Design review: a minibinder against bacterial chorismate mutase

The target is a bacterial chorismate mutase, an enzyme that converts chorismate to prephenate on the route to aromatic amino acids. The chain modelled here may be one domain of it.

Target sequence: MDIDDWRIEIDRIDEQLVDLLNQRSRCAIEIGRVKRALGMPVYSPSREKEVIEHVTRFNGGPLDPDAVRRLFERIIDESRRIERVTVEREAEEGRAESSGRSDKGASARAKRKR

The binder is an 83-residue helical minibinder.

Starting binder sequence: SLEEKIIKILKEFFGDDAEEVMKETIEKYKKKGIDFSDDEVWFQIAYEMVPELAKGIDDDDLEFNVNKKLRALYAENLKEKAQ

Predicted starting complex, target first:
Amino acid sequence: MDIDDWRIEIDRIDEQLVDLLNQRSRCAIEIGRVKRALGMPVYSPSREKEVIEHVTRFNGGPLDPDAVRRLFERIIDESRRIERVTVEREAEEGRAESSGRSDKGASARAKRKR
Amino acid sequence: SLEEKIIKILKEFFGDDAEEVMKETIEKYKKKGIDFSDDEVWFQIAYEMVPELAKGIDDDDLEFNVNKKLRALYAENLKEKAQ
């Protein structure tokens, strides 16, 4: 295999990673909804610790345990951010039910740097 | 105390605004009847404060950097309680 063959394989893997991250984010959003309906705090430091321990234990390399920890700390933080934004947007839409306000969610993708 | 340690971290990043937001967040939790003897509550308060304090600051890594310090504090607190 040459370099171009490996780059094609990495591109395929990256597409799978993005899809899995979005699937995970949808689960986090649903869990946040359940916790809010039950009056539970959404953030759980003990659950976060369990998640990090689980993925570190699952890891077969070549990433070292600290690399897996750092990656998942960021994944968790981004998931909390998107969960918070999604729930806040839906709550605002519910309170504004008689209003024809434009949807702010469509502009979120325009925040990325060019 | 955890309260003092958390506010110290948050003031490092956000200055004196952290004190006012913490006072407001504690009052919200008191009205809900939350049990402050549970150490997790102080970290839940910090979690709620961070996005509020970060509003208007154009630094997408800011919350991650604050959370990194809070994670370290949580780990230290667990070790102290195990002794």
């Amino acid at each position: 295999m040459d370099i171009d063959d490996w780059r094609i394989e990495i591109d395929r893997i990256d597409e799978q990673l993005v899809d899995l991250l979005n699937q995970r984010s949808r689960c986090a959003i649903e869990i946040g909804r359940v916790k809010r309906a039950l009056g539970m705090p959404v953030y759980s430091p003990s659950r976060e610790k369990e998640v990090i321990e689980h993925v570190t234990r699952f890891n077969g390399g070549p990433l070292d345990p600290d690399a897996v920890r750092r990656l998942f700390e960021r994944i968790i933080d981004e998931s909390r951010r998107i969960e918070r934004v999604t729930v806040e947007r839906e709550a605002e839409e519910g309170r504004a039910e008689s209003s024809g306000r434009s949807d702010k969610g469509a502009s979120a993708r325009a925040k990325r740097k060019r | 105390s955890l309260e003092e340690k958390i506010i110290k971290i948050l003031k490092e990043f956000f200055g004196d605004d952290a004190e006012e937001v913490m006072k407001e967040t504690i009052e919200k939790y008191k009205k809900k009847g939350i049990d402050f003897s549970d150490d997790e509550v102080w970290f839940q308060i910090a979690y709620e404060m961070v996005p509020e304090l970060a509003k208007g600051i154009d630094d997408d890594d800011l919350e991650f950097n604050v959370n990194k310090k809070l994670r370290a504090l949580y780990a230290e607190n667990l070790k102290e309680k195990a002794q």

The site combines a loop, Gly39 to Ser44, with two helical stretches, Pro45 to Ile52 and Glu73 to Arg84. The loop and the start of the first helix offer mostly nonpolar and neutral surface (Met40, Pro41, Tyr43, Pro45, Ser46); the second helix is densely charged, with Glu73, Asp77, Arg74, Arg80, Arg81 and Arg84. The binder covers the site mainly with its third and fourth helices. Structures and verdicts on binding alike are computed, and nothing here has been measured. Each variant is compared with the incumbent, the best design so far.

1. The first variant carries two mutations, Glu40Ala on the binder's third helix and Phe64Trp on its fourth. Glu40 rests against target Pro45 and hydrogen-bonds to Ser46, both side chain and backbone; Phe64 lies against target Glu73, Arg74 and Asp77. The pair is less likely to bind, by the model, and the starting design remains the incumbent. Trp64 keeps all three of its predecessor's contacts, while Ala40 keeps only Pro45. The lost hydrogen bonds may be the cost, though the two mutations are not separated.

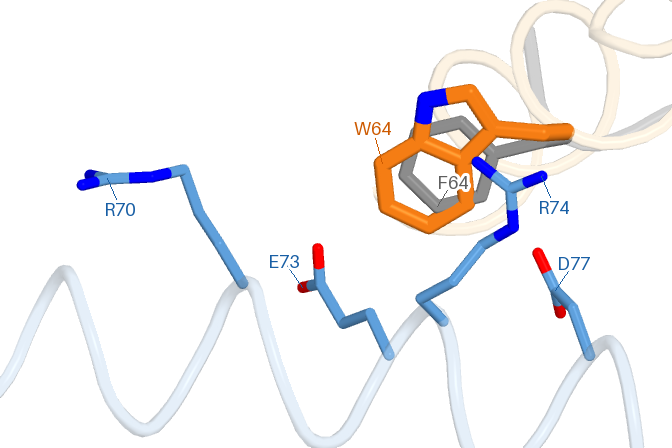
Phe64Trp, with the old side chain in gray, the new one in orange and target Arg70, Glu73, Arg74 and Asp77 in blue. Only one of the repeated predictions is pictured each time, with dashes for its possible hydrogen bonds; only those that persist from model to model count as bonds in the text.

2. Tyr74Lys changes a fourth-helix residue whose ring sits against target Pro45. The calculation strongly disfavors it, and the incumbent stands. The model no longer places the binder with confidence, so no new contacts can be read. A likely reason is that a positive charge is a poor exchange for an aromatic ring beside a proline.

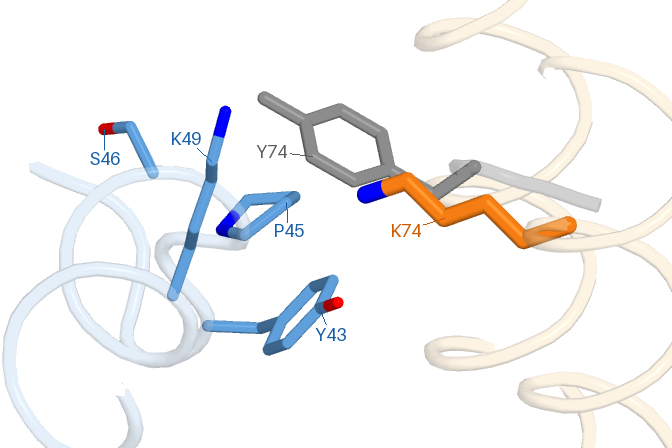
Tyr74Lys, shown with target Tyr43, Pro45, Ser46 and Lys49.

3. Tyr47Ala trims a third-helix side chain that touches target Tyr43 and Arg80. This mutation is predicted to improve binding, and the variant becomes the incumbent. Ala47 still meets Tyr43 but leaves Arg80. Elsewhere, binder Tyr74 adds a contact with Ser46, and binder Arg71 gives up a hydrogen bond to the backbone of Glu73. These exchanges do not clearly explain the gain.

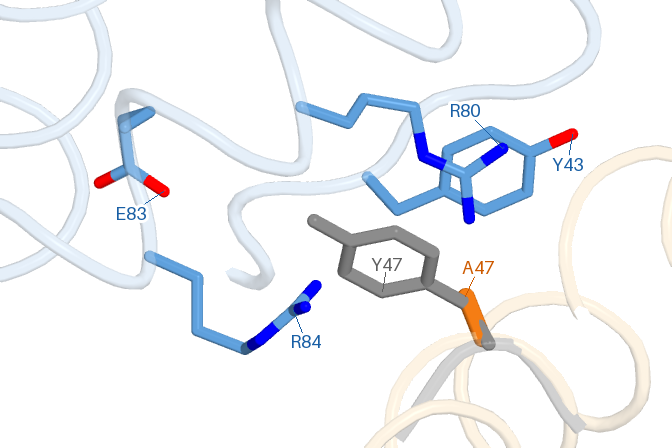
Tyr47Ala, shown with target Tyr43, Arg80, Glu83 and Arg84.

4. Phe64Thr returns to the fourth-helix position that lies over target Glu73, Arg74 and Asp77. By the model it is harmless, neither better nor worse to any clear degree, and the incumbent is kept. Thr64 exchanges the ring's packing for a hydrogen bond to Asp77, and binder Gln44 loses its contact with Tyr43. The new polar contact may roughly repay the lost surface.

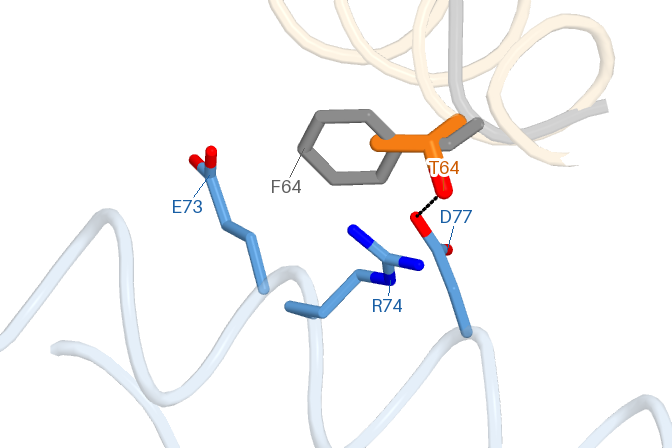
Phe64Thr, shown with target Glu73, Arg74 and Asp77.

5. Four mutations arrive together: Glu40Asp, Gln44Glu and Ala47Tyr on the third helix, and Asn67Tyr on the fourth. Glu40 touches Pro45 and hydrogen-bonds to Ser46; Gln44 packs against Pro41 and Tyr43 and hydrogen-bonds to the backbone of Tyr43; Ala47 meets Tyr43; Asn67 packs against and hydrogen-bonds to Asp77. The set is expected to reduce affinity, so the incumbent is unchanged. Asp40 keeps Pro45, Glu44 keeps Pro41 and Tyr67 keeps its packing on Asp77, but all their hydrogen bonds go. Tyr47 regains Arg80. The lost polar contacts are a plausible cause, with no single mutation to blame.

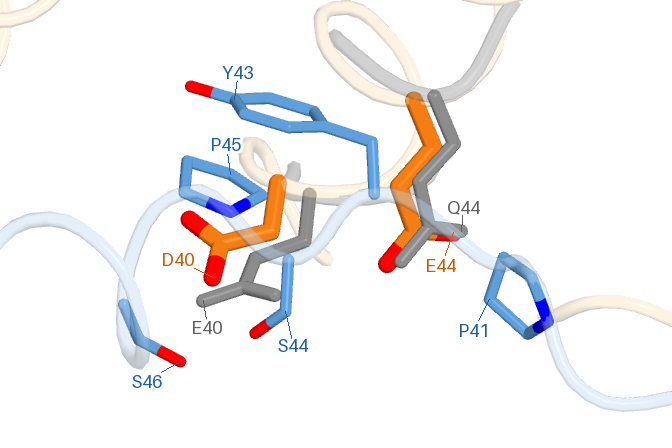
Glu40Asp and Gln44Glu, shown with target Pro41, Tyr43, Ser44, Pro45 and Ser46.

6. This variant combines Glu40Ile and Phe43Ile on the third helix with Asn67Phe and Arg71Ala on the fourth. Glu40 and Asn67 hold the contacts just described, and Phe43 only grazes Tyr43 and Pro45. Arg71 forms salt bridges with target Glu48 and Asp77 and lies along Glu73, despite the like charge of nearby Arg80. The combination is predicted to be severely harmful; the incumbent stays. No trustworthy placement remains from which to read contacts. Removing a positive charge from among three acidic residues probably contributes, but its share cannot be isolated.

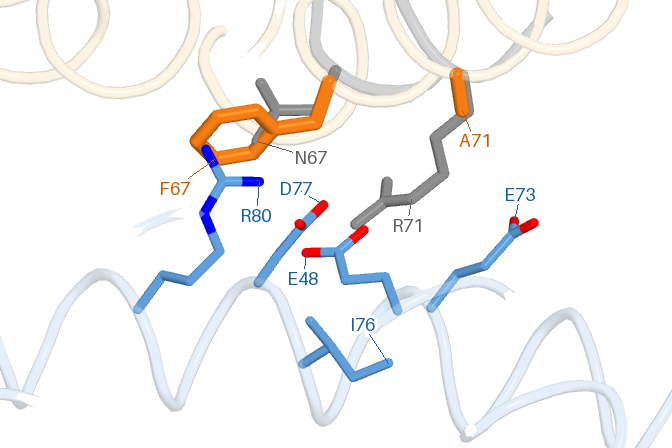
Arg71Ala and Asn67Phe, laid onto the earlier design's pose, with target Glu48, Glu73, Ile76, Asp77 and Arg80.

7. Phe64His and Tyr74Gln both fall on the fourth helix. Phe64 covers target Glu73, Arg74 and Asp77; Tyr74 rests on Pro45 and Ser46. The model expects affinity to stay about level, and the incumbent is retained. His64 keeps Glu73 and Arg74 and hydrogen-bonds to Asp77, whereas Gln74 makes only slight contact with Pro45 and Ser46. A gain at one position may offset a loss at the other, which this pair cannot settle.

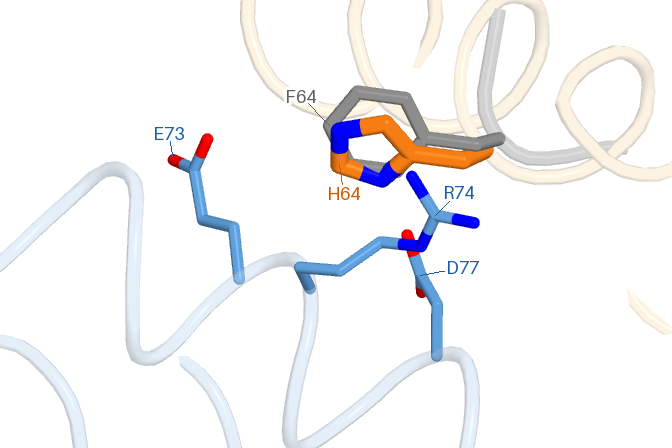
Phe64His, shown with target Glu73, Arg74 and Asp77.

8. Ile9Val on the first helix and Lys32Met on the second alter residues with no steady contact with the target. The variant is more likely to bind, by the model, and takes over as the incumbent. Val9 still touches nothing on the target, while Met32 comes loosely alongside Gly39, Met40 and Pro41. Binder Tyr29 and Ile34 now pack against Pro41, and Arg71 regains its hydrogen bond to the backbone of Glu73. A nonpolar side chain probably suits this part of the loop better than a charged one, although the two mutations were made together.

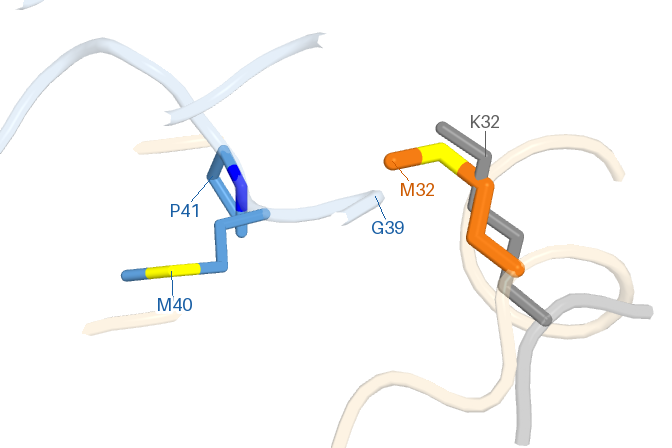
Lys32Met, shown with target Gly39, Met40 and Pro41.

9. Phe64His is now made alone. In this incumbent, Phe64 lies against target Arg74, Asp77 and Glu78. The calculation favors the mutation, and the variant becomes the incumbent. His64 touches Glu73 and Arg74 and hydrogen-bonds to Asp77, while Arg71 again loses its bond to the backbone of Glu73. A polar ring, able to pack and to hydrogen-bond, likely fits this charged surface better than a purely nonpolar one.

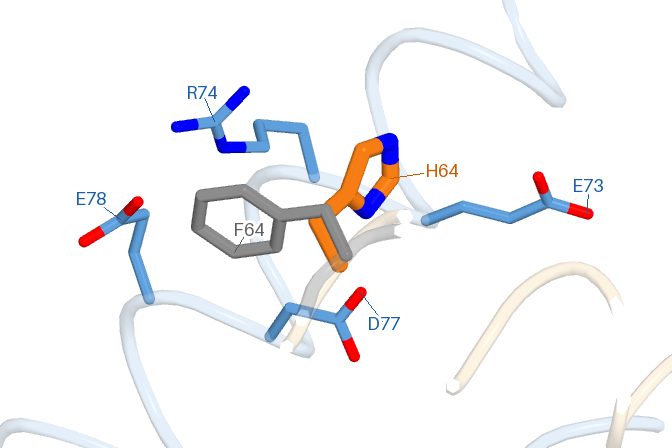
Phe64His, shown with target Glu73, Arg74, Asp77 and Glu78.

10. Glu40Ser, Phe43Leu and Gln44Asp on the third helix are joined by Asn67Val on the fourth. Glu40 hydrogen-bonds to Ser44 and Ser46 and touches Pro45, as does Phe43. Gln44 packs on Pro41 and bonds to the backbone of Tyr43, and Asn67 packs on and bonds to Asp77. Together the mutations are predicted to impair binding badly, leaving the incumbent in place. The model again loses a confident placement. Several polar partners are altered at once, which may be the reason, but the damage cannot be apportioned.

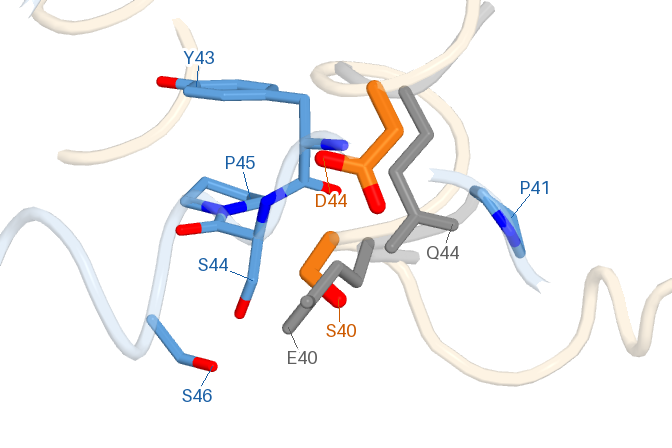
Gln44Asp and Glu40Ser, laid onto the earlier design's pose, with target Pro41, Tyr43, Ser44, Pro45 and Ser46.

11. Glu48Ala changes a third-helix residue of the binder that has no steady contact with the target. It is predicted to be harmful, and the incumbent holds. Ala48 makes no contact either; binder Glu40 merely swaps its bond to Ser44 for one to the backbone of Ser46. The contacts do not account for the loss.

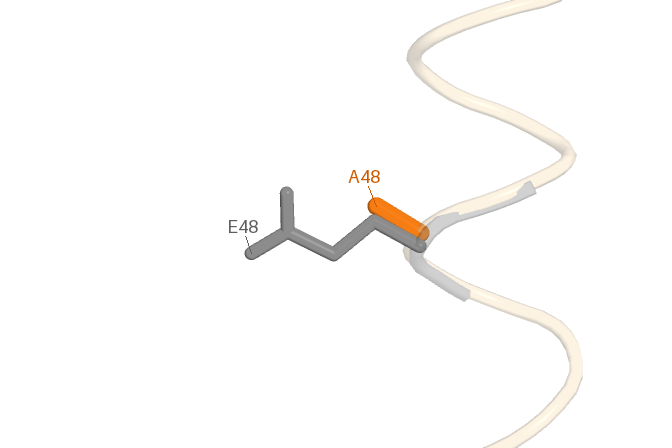
Glu48Ala on the binder, with no target residue close enough to be drawn.

12. Glu48Ala appears again, now with Ala75Glu on the fourth helix; neither original residue steadily touches the target. The pair is disfavored by the calculation, so the incumbent remains. Glu75 packs on target Lys49 and forms a salt bridge with it, but binder Tyr29 and Ile34 lose Pro41. Whatever the new charge pair offers, it does not visibly make up for the rest.

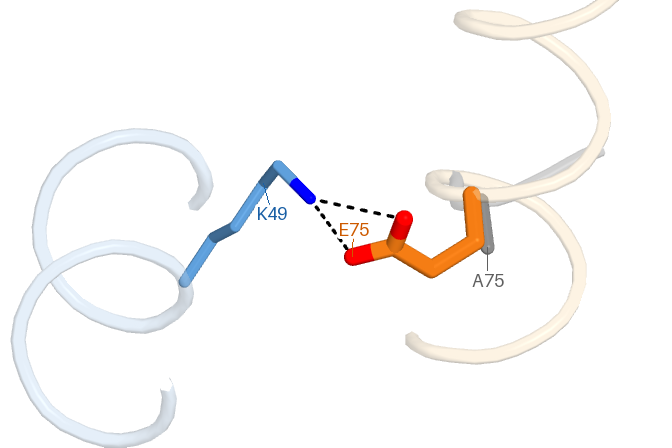
Ala75Glu, shown with target Lys49.

13. Gln44Ile, on the third helix, replaces a side chain that packs on Pro41 and hydrogen-bonds to the backbone of Tyr43. Predicted affinity falls, and the incumbent is not replaced. Ile44 touches Pro41 and Pro45 but cannot make the hydrogen bond, the likeliest cost. Tyr29 and Ile34 also come away from Pro41.

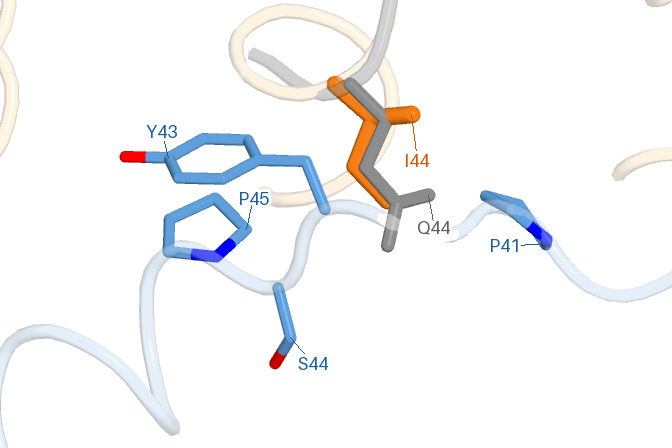
Gln44Ile, shown with target Pro41, Tyr43, Ser44 and Pro45.

14. Asp60Tyr lies in the loop before the fourth helix, where Asp60 sits only loosely near target Arg74 and Arg81. The model considers this variant less likely to bind, and the incumbent carries on. Tyr60 hydrogen-bonds to Glu78, and binder Glu63 gains a salt bridge with Arg81. Losing a negative charge close to two arginines may outweigh both.

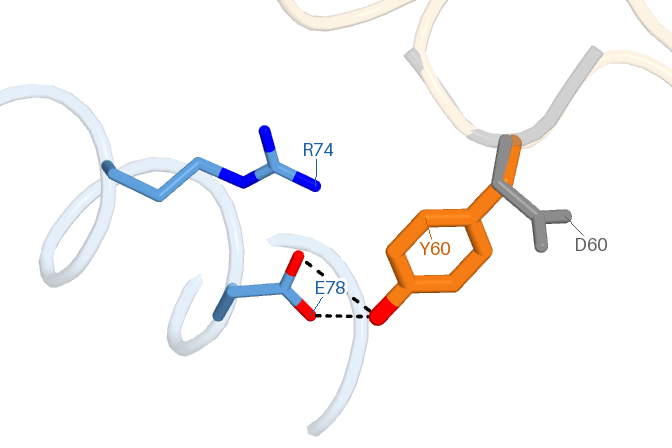
Asp60Tyr, shown with target Arg74 and Glu78.

15. Met22Lys on the second helix, Ile34Met in the loop after it, and Lys68Ile and Ala75Glu on the fourth helix are made together. Of the original residues, only Ile34 touches the target, at Pro41. The set is expected to enhance affinity and becomes the incumbent. Met34 keeps Pro41, Ile68 comes just within reach of Glu73, and Glu75 packs on and forms a salt bridge with Lys49. Met32 now packs firmly on Met40 and Pro41. Opposite charges at Glu75 and Lys49 may help, but the four mutations are not separated.

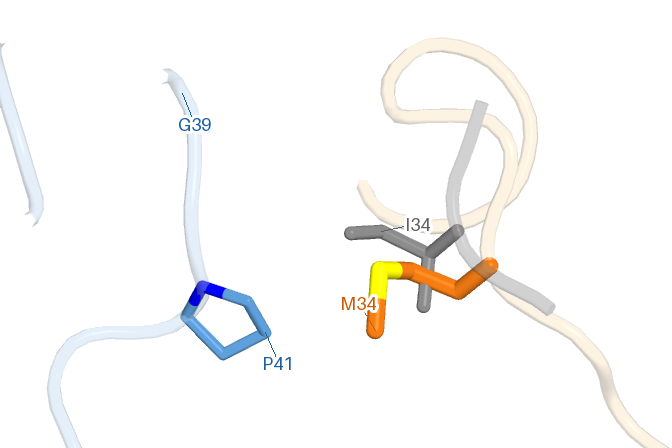
Ile34Met, shown with target Gly39 and Pro41.

16. Glu40Phe tests the third-helix position that packs on Pro45 and Ser46 and hydrogen-bonds to Ser46, side chain and backbone. The mutation is predicted to impair binding, and the incumbent survives. Phe40 packs on Ser44 and Pro45, but its nonpolar ring cannot replace the hydrogen bonds, which probably explains the drop.

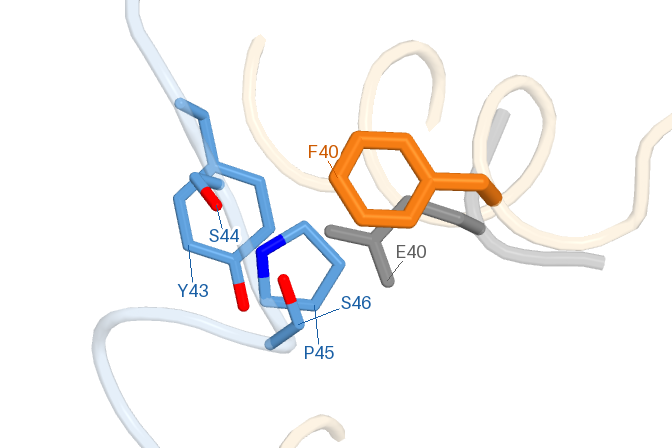
Glu40Phe, shown with target Tyr43, Ser44, Pro45 and Ser46.

The overall best is therefore the variant of paragraph 15, which also carries Tyr47Ala, Ile9Val, Lys32Met and Phe64His. It is predicted to bind far better than the starting design.

Final binder sequence: SLEEKIIKVLKEFFGDDAEEVKKETIEKYKKMGMDFSDDEVWFQIAAEMVPELAKGIDDDDLEHNVNIKLRALYEENLKEKAQ

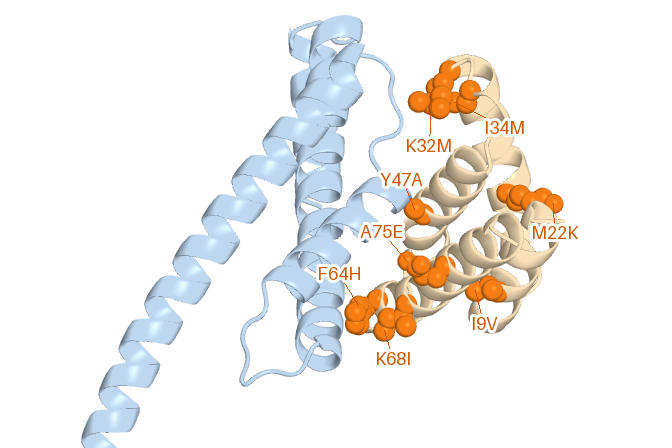
The whole final complex, with the target in pale blue, the binder in pale orange and the side chains that differ from the start as orange spheres.

What this target wants, as far as the predictions go, is a binder that matches its two surfaces separately. Against the loop and Pro45, they favor Glu40 and Gln44, which combine packing with hydrogen bonds. Phe at 40 and Ile at 44 each lower the prediction alone, and the other replacements tried there fail only in company. Tyr74 should not become lysine; glutamine is tolerated alongside His64, so its own effect is unknown. Small alanine is favored over tyrosine at 47. Methionines at 32 and 34 suit Met40 and Pro41, though both arrived with other mutations.

Against the charged helix, the predictions favor histidine at 64, with threonine roughly equal to phenylalanine. Asn67 and Arg71 meet the acidic residues in the best design, and every set that changes either one does worse, without proving which mutation is at fault. Acidic side chains suit the arginines: Asp61 and Glu63 pair with them throughout and were never varied, and Asp60 is better left alone. Glu75 opposite Lys49 is promising but unproven. Binder Glu48 is also worth keeping, even though its contacts do not say why. Above all, avoid giving up hydrogen bonds at 40 and 44 for nonpolar bulk.